Q: What chemical problem does this site pose?

A: The target, an SGF29 C-terminal domain-containing protein from Mesangiospermae, presents aromatic and aliphatic surfaces alongside acidic loops. A binder has to cover oily groups without stranding charges away from water. All structures and binding effects here come from computation, not measurement.

Q: The target sequence is: MDGRKQKRRRMKSDSDISRPSPMQSHIDACVSFKDKQVAARVTSDAKMDEWFVVKVMNFDEKTKKFEVLDEEAGDDEEGGVQKTYKLSASCIIPFPERNDPSGTQEFPAGRNVLAVYPETTALYKATVISTPRKRKSDEYLLEFDDDEEDGVLPQRTVPFHKVVPLPEWHRQ

The starting minibinder is: QELEEFRRRLERLGLSAAQQRFFYMSYLFFPEDEWGPPPPVEVDEDGLTAQQRRMLRALERRQ

Computed backbone of the complex, before any changes:
Amino acid sequence: MDGRKQKRRRMKSDSDISRPSPMQSHIDACVSFKDKQVAARVTSDAKMDEWFVVKVMNFDEKTKKFEVLDEEAGDDEEGGVQKTYKLSASCIIPFPERNDPSGTQEFPAGRNVLAVYPETTALYKATVISTPRKRKSDEYLLEFDDDEEDGVLPQRTVPFHKVVPLPEWHRQ
Amino acid sequence: QELEEFRRRLERLGLSAAQQRFFYMSYLFFPEDEWGPPPPVEVDEDGLTAQQRRMLRALERRQ
């Protein structure tokens, strides 16, 4: 009956236990998002579909959900209580890596994007006016929807790592 | 074929290679009941979304 020692046969040079399957490797990657900021689509109590910057606190391997924290304390009646959410991967957009411009594709002028509005933690739809490559900087020049000041849309700079595409799969 | 179409969609979105891998592998290995279309955005009595309210408050703080 020594066949029962199969559980311990990870023994050997085979090292199969130290080599995760593709699925486990992806789960490990999701776990590594802890403490990173991502863009998150959240459903409010009013069933609004809005995008906020959140911090990943944990990835629950059993449910395959990200546990995220909106670090911006409410400036209203919630008394500064930070909100948490459990979200599937379809509700998360990782931001581009700050130190790898070659790994980040550049959105052309005229493209609609989601971008973090300056001095806030919310993402809004914007139009690309000029790209980082053309500006020789790490920032886009954008015009945000509904951002008019006296009938003029201001142009605002936003670092490339705070700009993400509008996700098409979330609307299908 | 559904998987290949999703991969092509990811390429068209302008995602980085790391972002594409994240979504592709999540689509492949995680439950798909959450990949349907999101609900419509709702507005309050004044016609404002929560994002618009957050923006207005930020502007008020700048005075």

What happens on mutating the binder's phenylalanine 22 to histidine and phenylalanine 29 to isoleucine?

A: That is a predicted loss, so the start remains the running best. In helix 2, Phe22 nestles among the target's Phe33, Phe66, Ala89, Ile92 and Pro94, while Phe29 covers target Pro22 and Met23. The variant cannot be placed reliably, and neither mutation can be blamed alone.

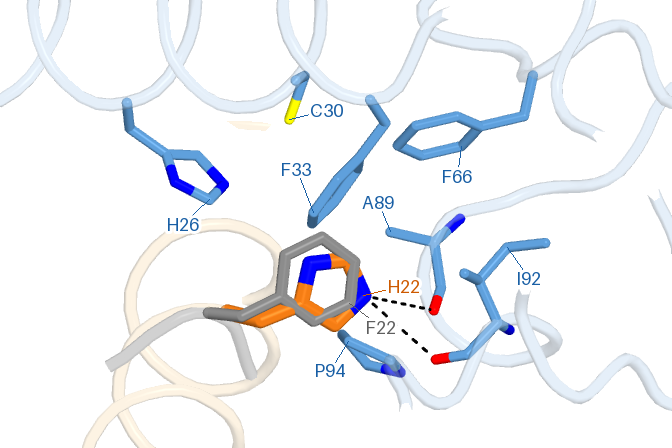
Phenylalanine 22 (gray) to histidine (orange), with target residues including Phe33, Phe66 and Ile92 in blue. Dashes in these pictures mark polar contacts in a single prediction; the description keeps to bonds found in a majority of the models.

Q: And arginine 54 to glutamine, in helix 3?

A: It is predicted to be harmless, but is not kept. Salt bridges to target Asp70 and Glu72 disappear and the binder shifts, so those charge pairs appear dispensable.

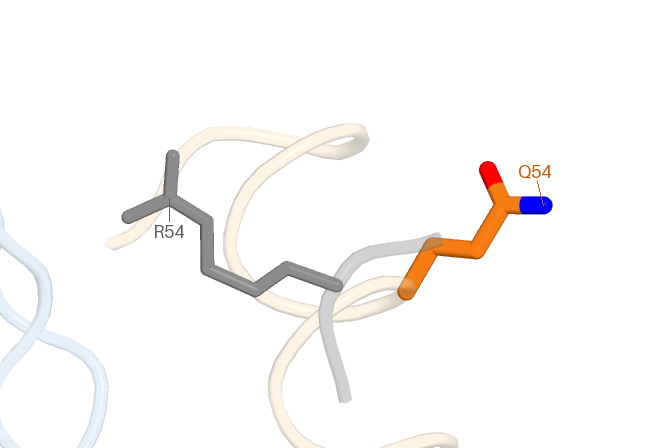
Arginine 54 to glutamine, with the old binder overlaid on the new pose.

Q: Phenylalanine 29 to tyrosine, with glutamate 34 to tyrosine?

A: The pair is inferior by the score and is dropped. It adds a hydroxyl to the ring covering target Pro22 and Met23, and removes a loop acid that grazes target Lys65. No dependable pose emerges to show which matters.

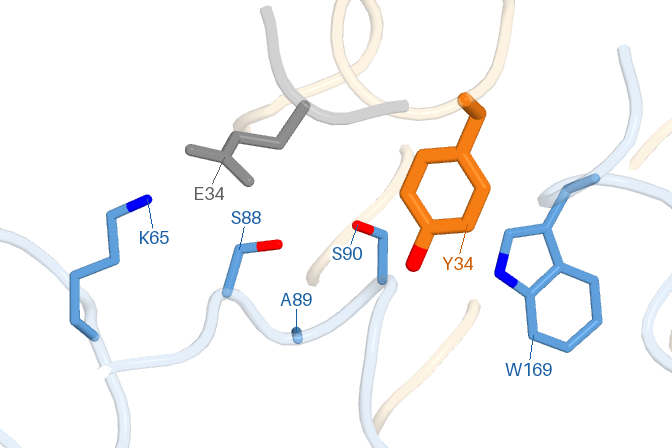
Glutamate 34 to tyrosine, overlaid on the earlier pose near target Lys65, Ser88 and Ser90.

Q: What about leucine 13 to serine and phenylalanine 23 to histidine?

A: This step brings a predicted gain and becomes the running best. In helix 1, Ser13 trades contact with target Pro165, Glu168 and Trp169 for a backbone hydrogen bond to target Arg111. In helix 2, His23 keeps a ring against target Ile93 and Trp169 and hydrogen-bonds to the backbone of Ile92, which phenylalanine's ring cannot do. Either mutation could be responsible.

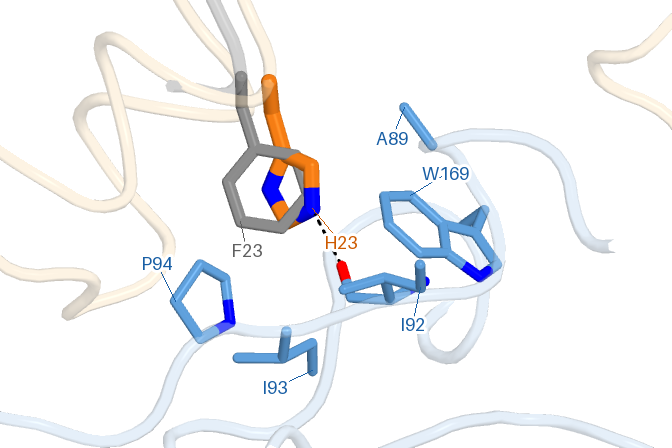
Phenylalanine 23 to histidine, beside target Ile92, Ile93 and Trp169.

Q: Glutamate 34 to glycine, plus arginine 61 to phenylalanine?

A: The prediction hardly moves, and neither is kept. Glycine gives up a salt bridge to target Lys65 but retains the backbone hydrogen bond to target Ser90, which needs no side chain. Position 61, in helix 3, has no lasting contact either way.

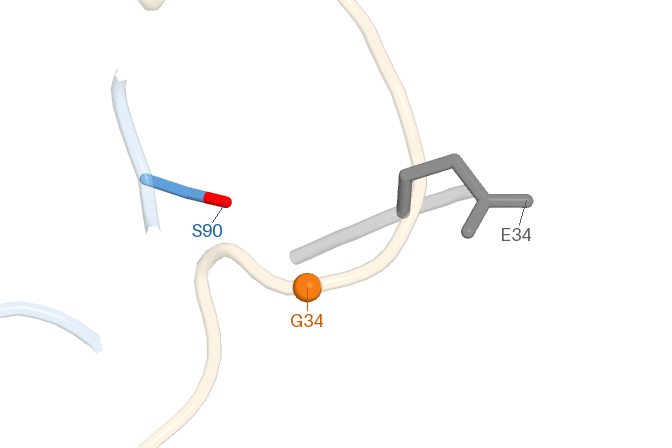
Glutamate 34 to glycine, overlaid on the new pose near target Ser90.

Q: How does phenylalanine 22 to alanine fare?

A: It is a large predicted loss, and is discarded. No reliable pose remains, probably because a methyl group cannot fill the hydrophobic pocket lined by target Phe33 and Phe66.

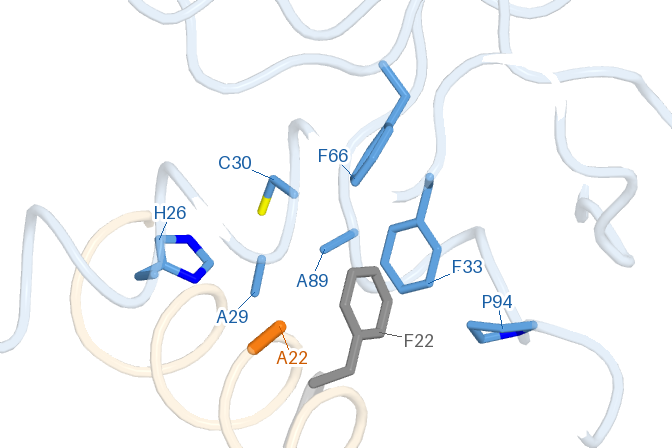
Phenylalanine 22 to alanine, with target Phe33, Phe66 and Pro94.

Q: Phenylalanine 22 to glutamine, with phenylalanine 29 to leucine?

A: That is far inferior by the score, so the running best stands. Two rings leave nonpolar target surfaces, and the binder's placement becomes uncertain. A polar amide plausibly suits the pocket poorly, though this step does not isolate it.

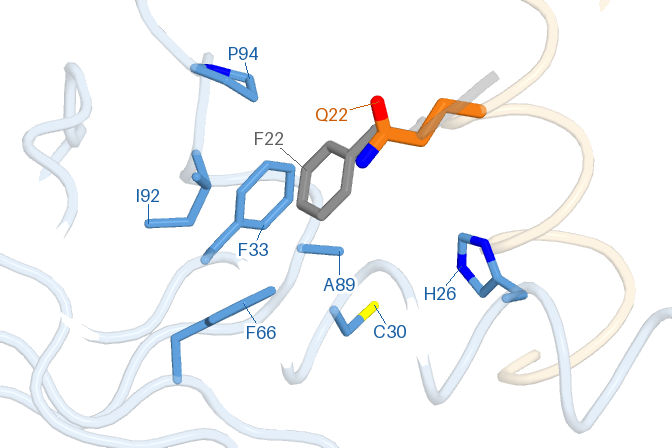
Phenylalanine 22 to glutamine, with target Phe33, Phe66 and Ile92.

Q: Arginine 12 to asparagine and glycine 36 to arginine?

A: They are predicted to be neutral and are left behind. Both seem too peripheral to matter: helix 1 position 12 goes from brushing target Arg111 to brushing Glu168, and loop position 36 from target Arg41 to His170.

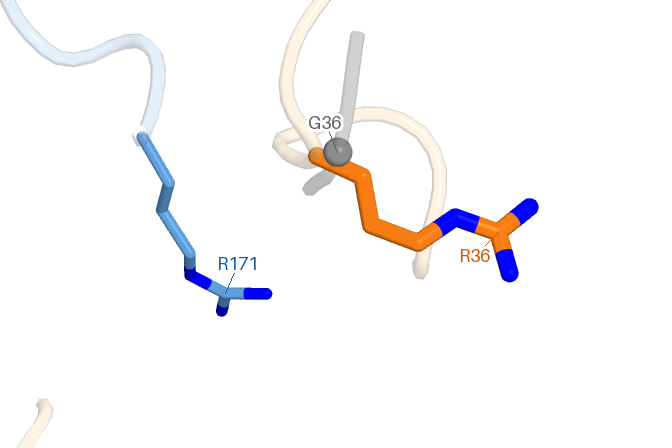
Glycine 36 to arginine, overlaid on the new pose near target Arg171.

Q: What of arginine 61 to methionine?

A: It is about level by the score and is not adopted. Neither side chain holds on to the target, which may be why the charge makes little difference.

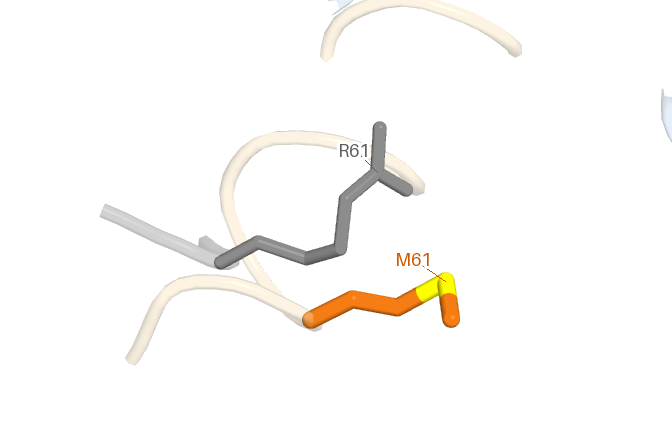
Arginine 61 to methionine, with the old binder overlaid on the new pose.

Q: And phenylalanine 22 to isoleucine?

A: This is predicted to be very harmful, so phenylalanine stays. The variant finds no convincing placement. Hydrophobicity alone seems insufficient, as a short, branched chain lacks the ring's reach and flat face.

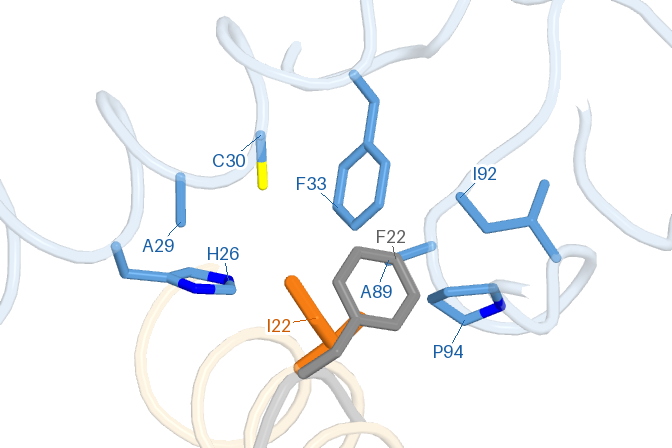
Phenylalanine 22 to isoleucine, with target Phe33, Ile92 and Pro94.

Q: Alanine 50 to glutamate, together with methionine 55 to tyrosine?

A: The result is superior by the score, and both helix 3 mutations join the running best. Like methionine, Tyr55 lies against target Tyr117 and Tyr124, but it also hydrogen-bonds to target Asp147 and, through its backbone, to Tyr124. A ring tipped with a hydroxyl plausibly suits this aromatic, acid-edged site. Credit cannot be divided, though: the binder's Glu50 arrives too, touching target Phe52 as alanine does. Elsewhere, binder His23 loses its bond to target Ile92.

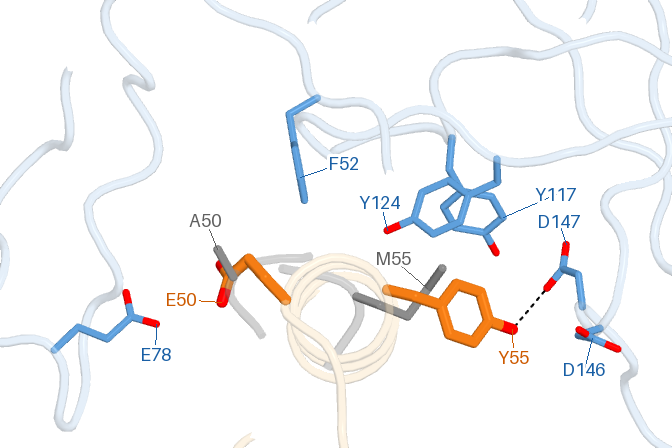
Methionine 55 to tyrosine and alanine 50 to glutamate, with target Phe52, Tyr117, Tyr124 and Asp147.

Q: Histidine 23 to asparagine and arginine 62 to histidine?

A: A large predicted loss rules them out. Asn23 still touches target Trp169, but has no ring to offer it. In helix 3, His62 escapes the like charge of target Arg156 yet forfeits a hydrogen bond to target Tyr117. Either sacrifice might outweigh that relief.

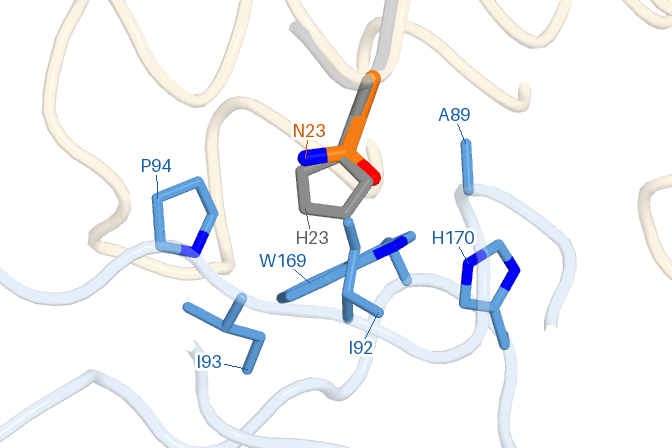
Histidine 23 to asparagine, near target Ile92, Pro94 and Trp169.

Q: How about serine 13 to threonine with phenylalanine 30 to methionine?

A: The combination is predicted to be harmful and is set aside. Thr13 keeps serine's contacts and adds target Pro165. In the loop, Met30 retains target His26, Phe59 and Lys64 but misses Ile27 and Cys30, so thinner coverage there is a possible cause.

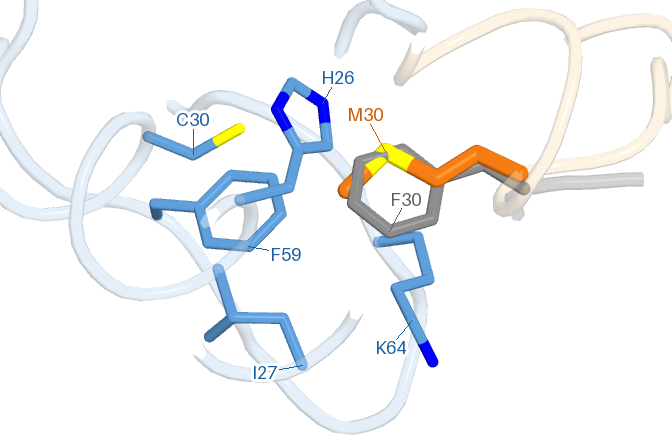
Phenylalanine 30 to methionine, with target His26, Ile27, Cys30 and Phe59.

Q: Arginine 9 to tyrosine and leucine 10 to methionine?

A: By the score they are far inferior, and neither survives. Both original helix 1 residues lean on target Trp169, and Arg9 hydrogen-bonds to its backbone. Tyr9 keeps the packing without the bond, while Met10 loses steady contact, suggesting a poorer fit around the tryptophan.

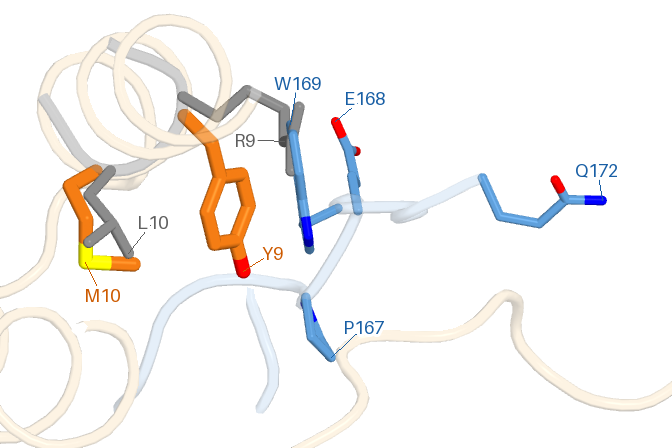
Arginine 9 to tyrosine and leucine 10 to methionine, near target Glu168 and Trp169.

Q: What does glutamine 52 to glutamate do?

A: It yields a predicted gain and enters the running best. Neither residue at this helix 3 position steadily touches the target, so the effect is presumably indirect. Binder His23 regains its bond to target Ile92. The backbones of binder Glu50 and Gln51 now bond to the target's Glu50, while binder Thr49 lets go of it. These exchanges do not clearly explain the gain.

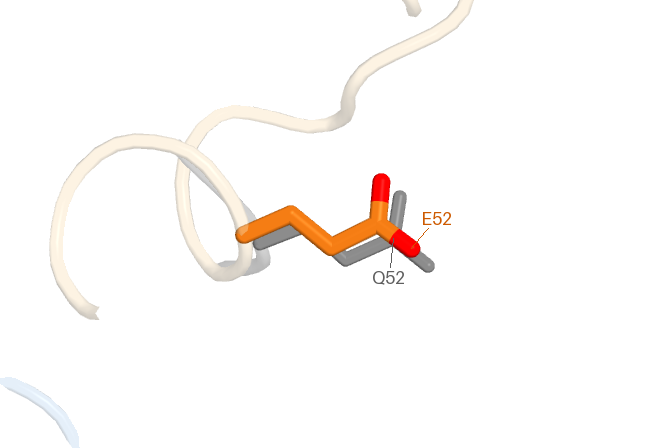
Glutamine 52 to glutamate, with no target residue near enough to draw.

Q: Leucine 10 to proline, with phenylalanine 30 to methionine?

A: This step is predicted to be very harmful and is rejected. Binder positions 6, 10 and 13 all lose contact with target Trp169, perhaps because proline distorts helix 1. Met30 also covers less, reaching only target Phe59 and Lys64.

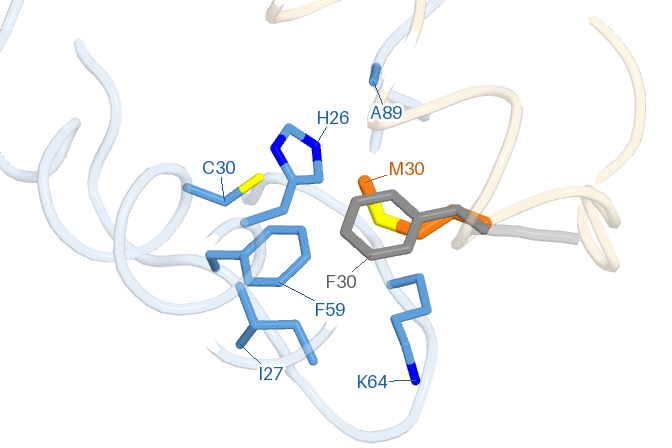
Phenylalanine 30 to methionine, with target His26, Phe59 and Lys64.

Q: Leucine 15 to isoleucine and phenylalanine 22 to leucine?

A: The predicted loss is large, leaving the running best unchanged. Loop residue Ile15 preserves contact with target Pro165 and Trp169. Leu22 meets target Phe33 and Pro94 but no longer Phe66, Ala89 or Ile92, making an underfilled pocket the likelier cause.

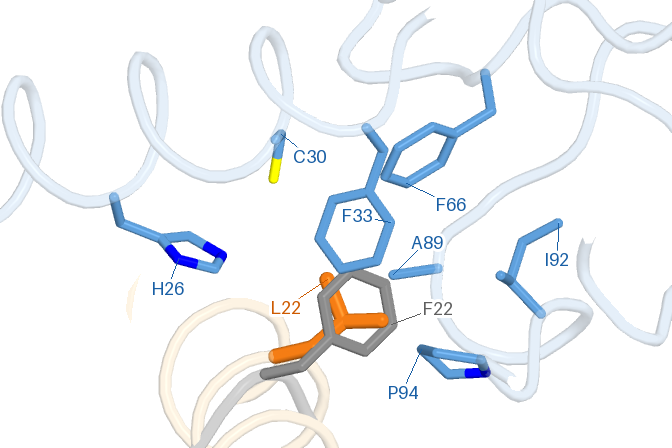
Phenylalanine 22 to leucine, with target Phe33, Phe66 and Pro94.

Q: Which design is best overall?

A: It carries Ser13, His23, Glu50, Glu52 and Tyr55, is far superior to the start by the score, and has a confidently predicted interface.

Its sequence is: QELEEFRRRLERSGLSAAQQRFHYMSYLFFPEDEWGPPPPVEVDEDGLTEQERRYLRALERRQ

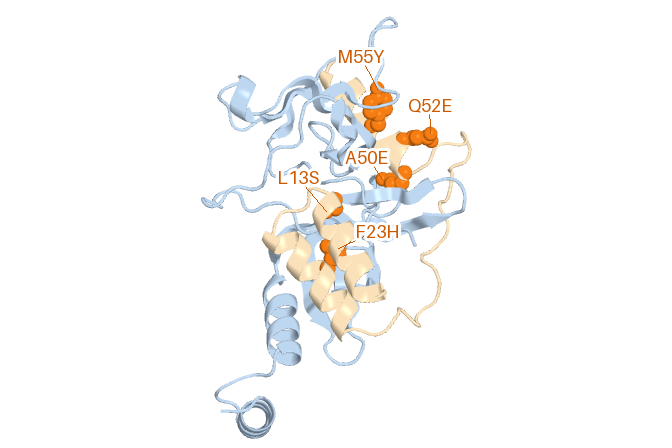
The final complex, with the target pale blue, the binder pale orange and the mutated side chains as orange spheres.

Q: So what does this target want from a binder?

A: Most clearly, the predictions favor phenylalanine at binder position 22, filling the pocket by target Phe33 and Phe66. On evidence from paired mutations, they also favor Phe29 and Phe30 against the target's helix, and Arg9, Leu10 and His23, with Ser13 alongside, around target Trp169. In helix 3, they favor Tyr55 against target Tyr117, Tyr124 and Asp147, accompanied by binder Glu50, and an acid at position 52 despite its lack of direct contact.

Binder positions 12, 36, 54 and 61 tolerate the substitutions tried, even where salt bridges are lost. The predictions argue against small, aliphatic or polar replacements at 22 and, less directly, against methionine at 30 or proline within helix 1.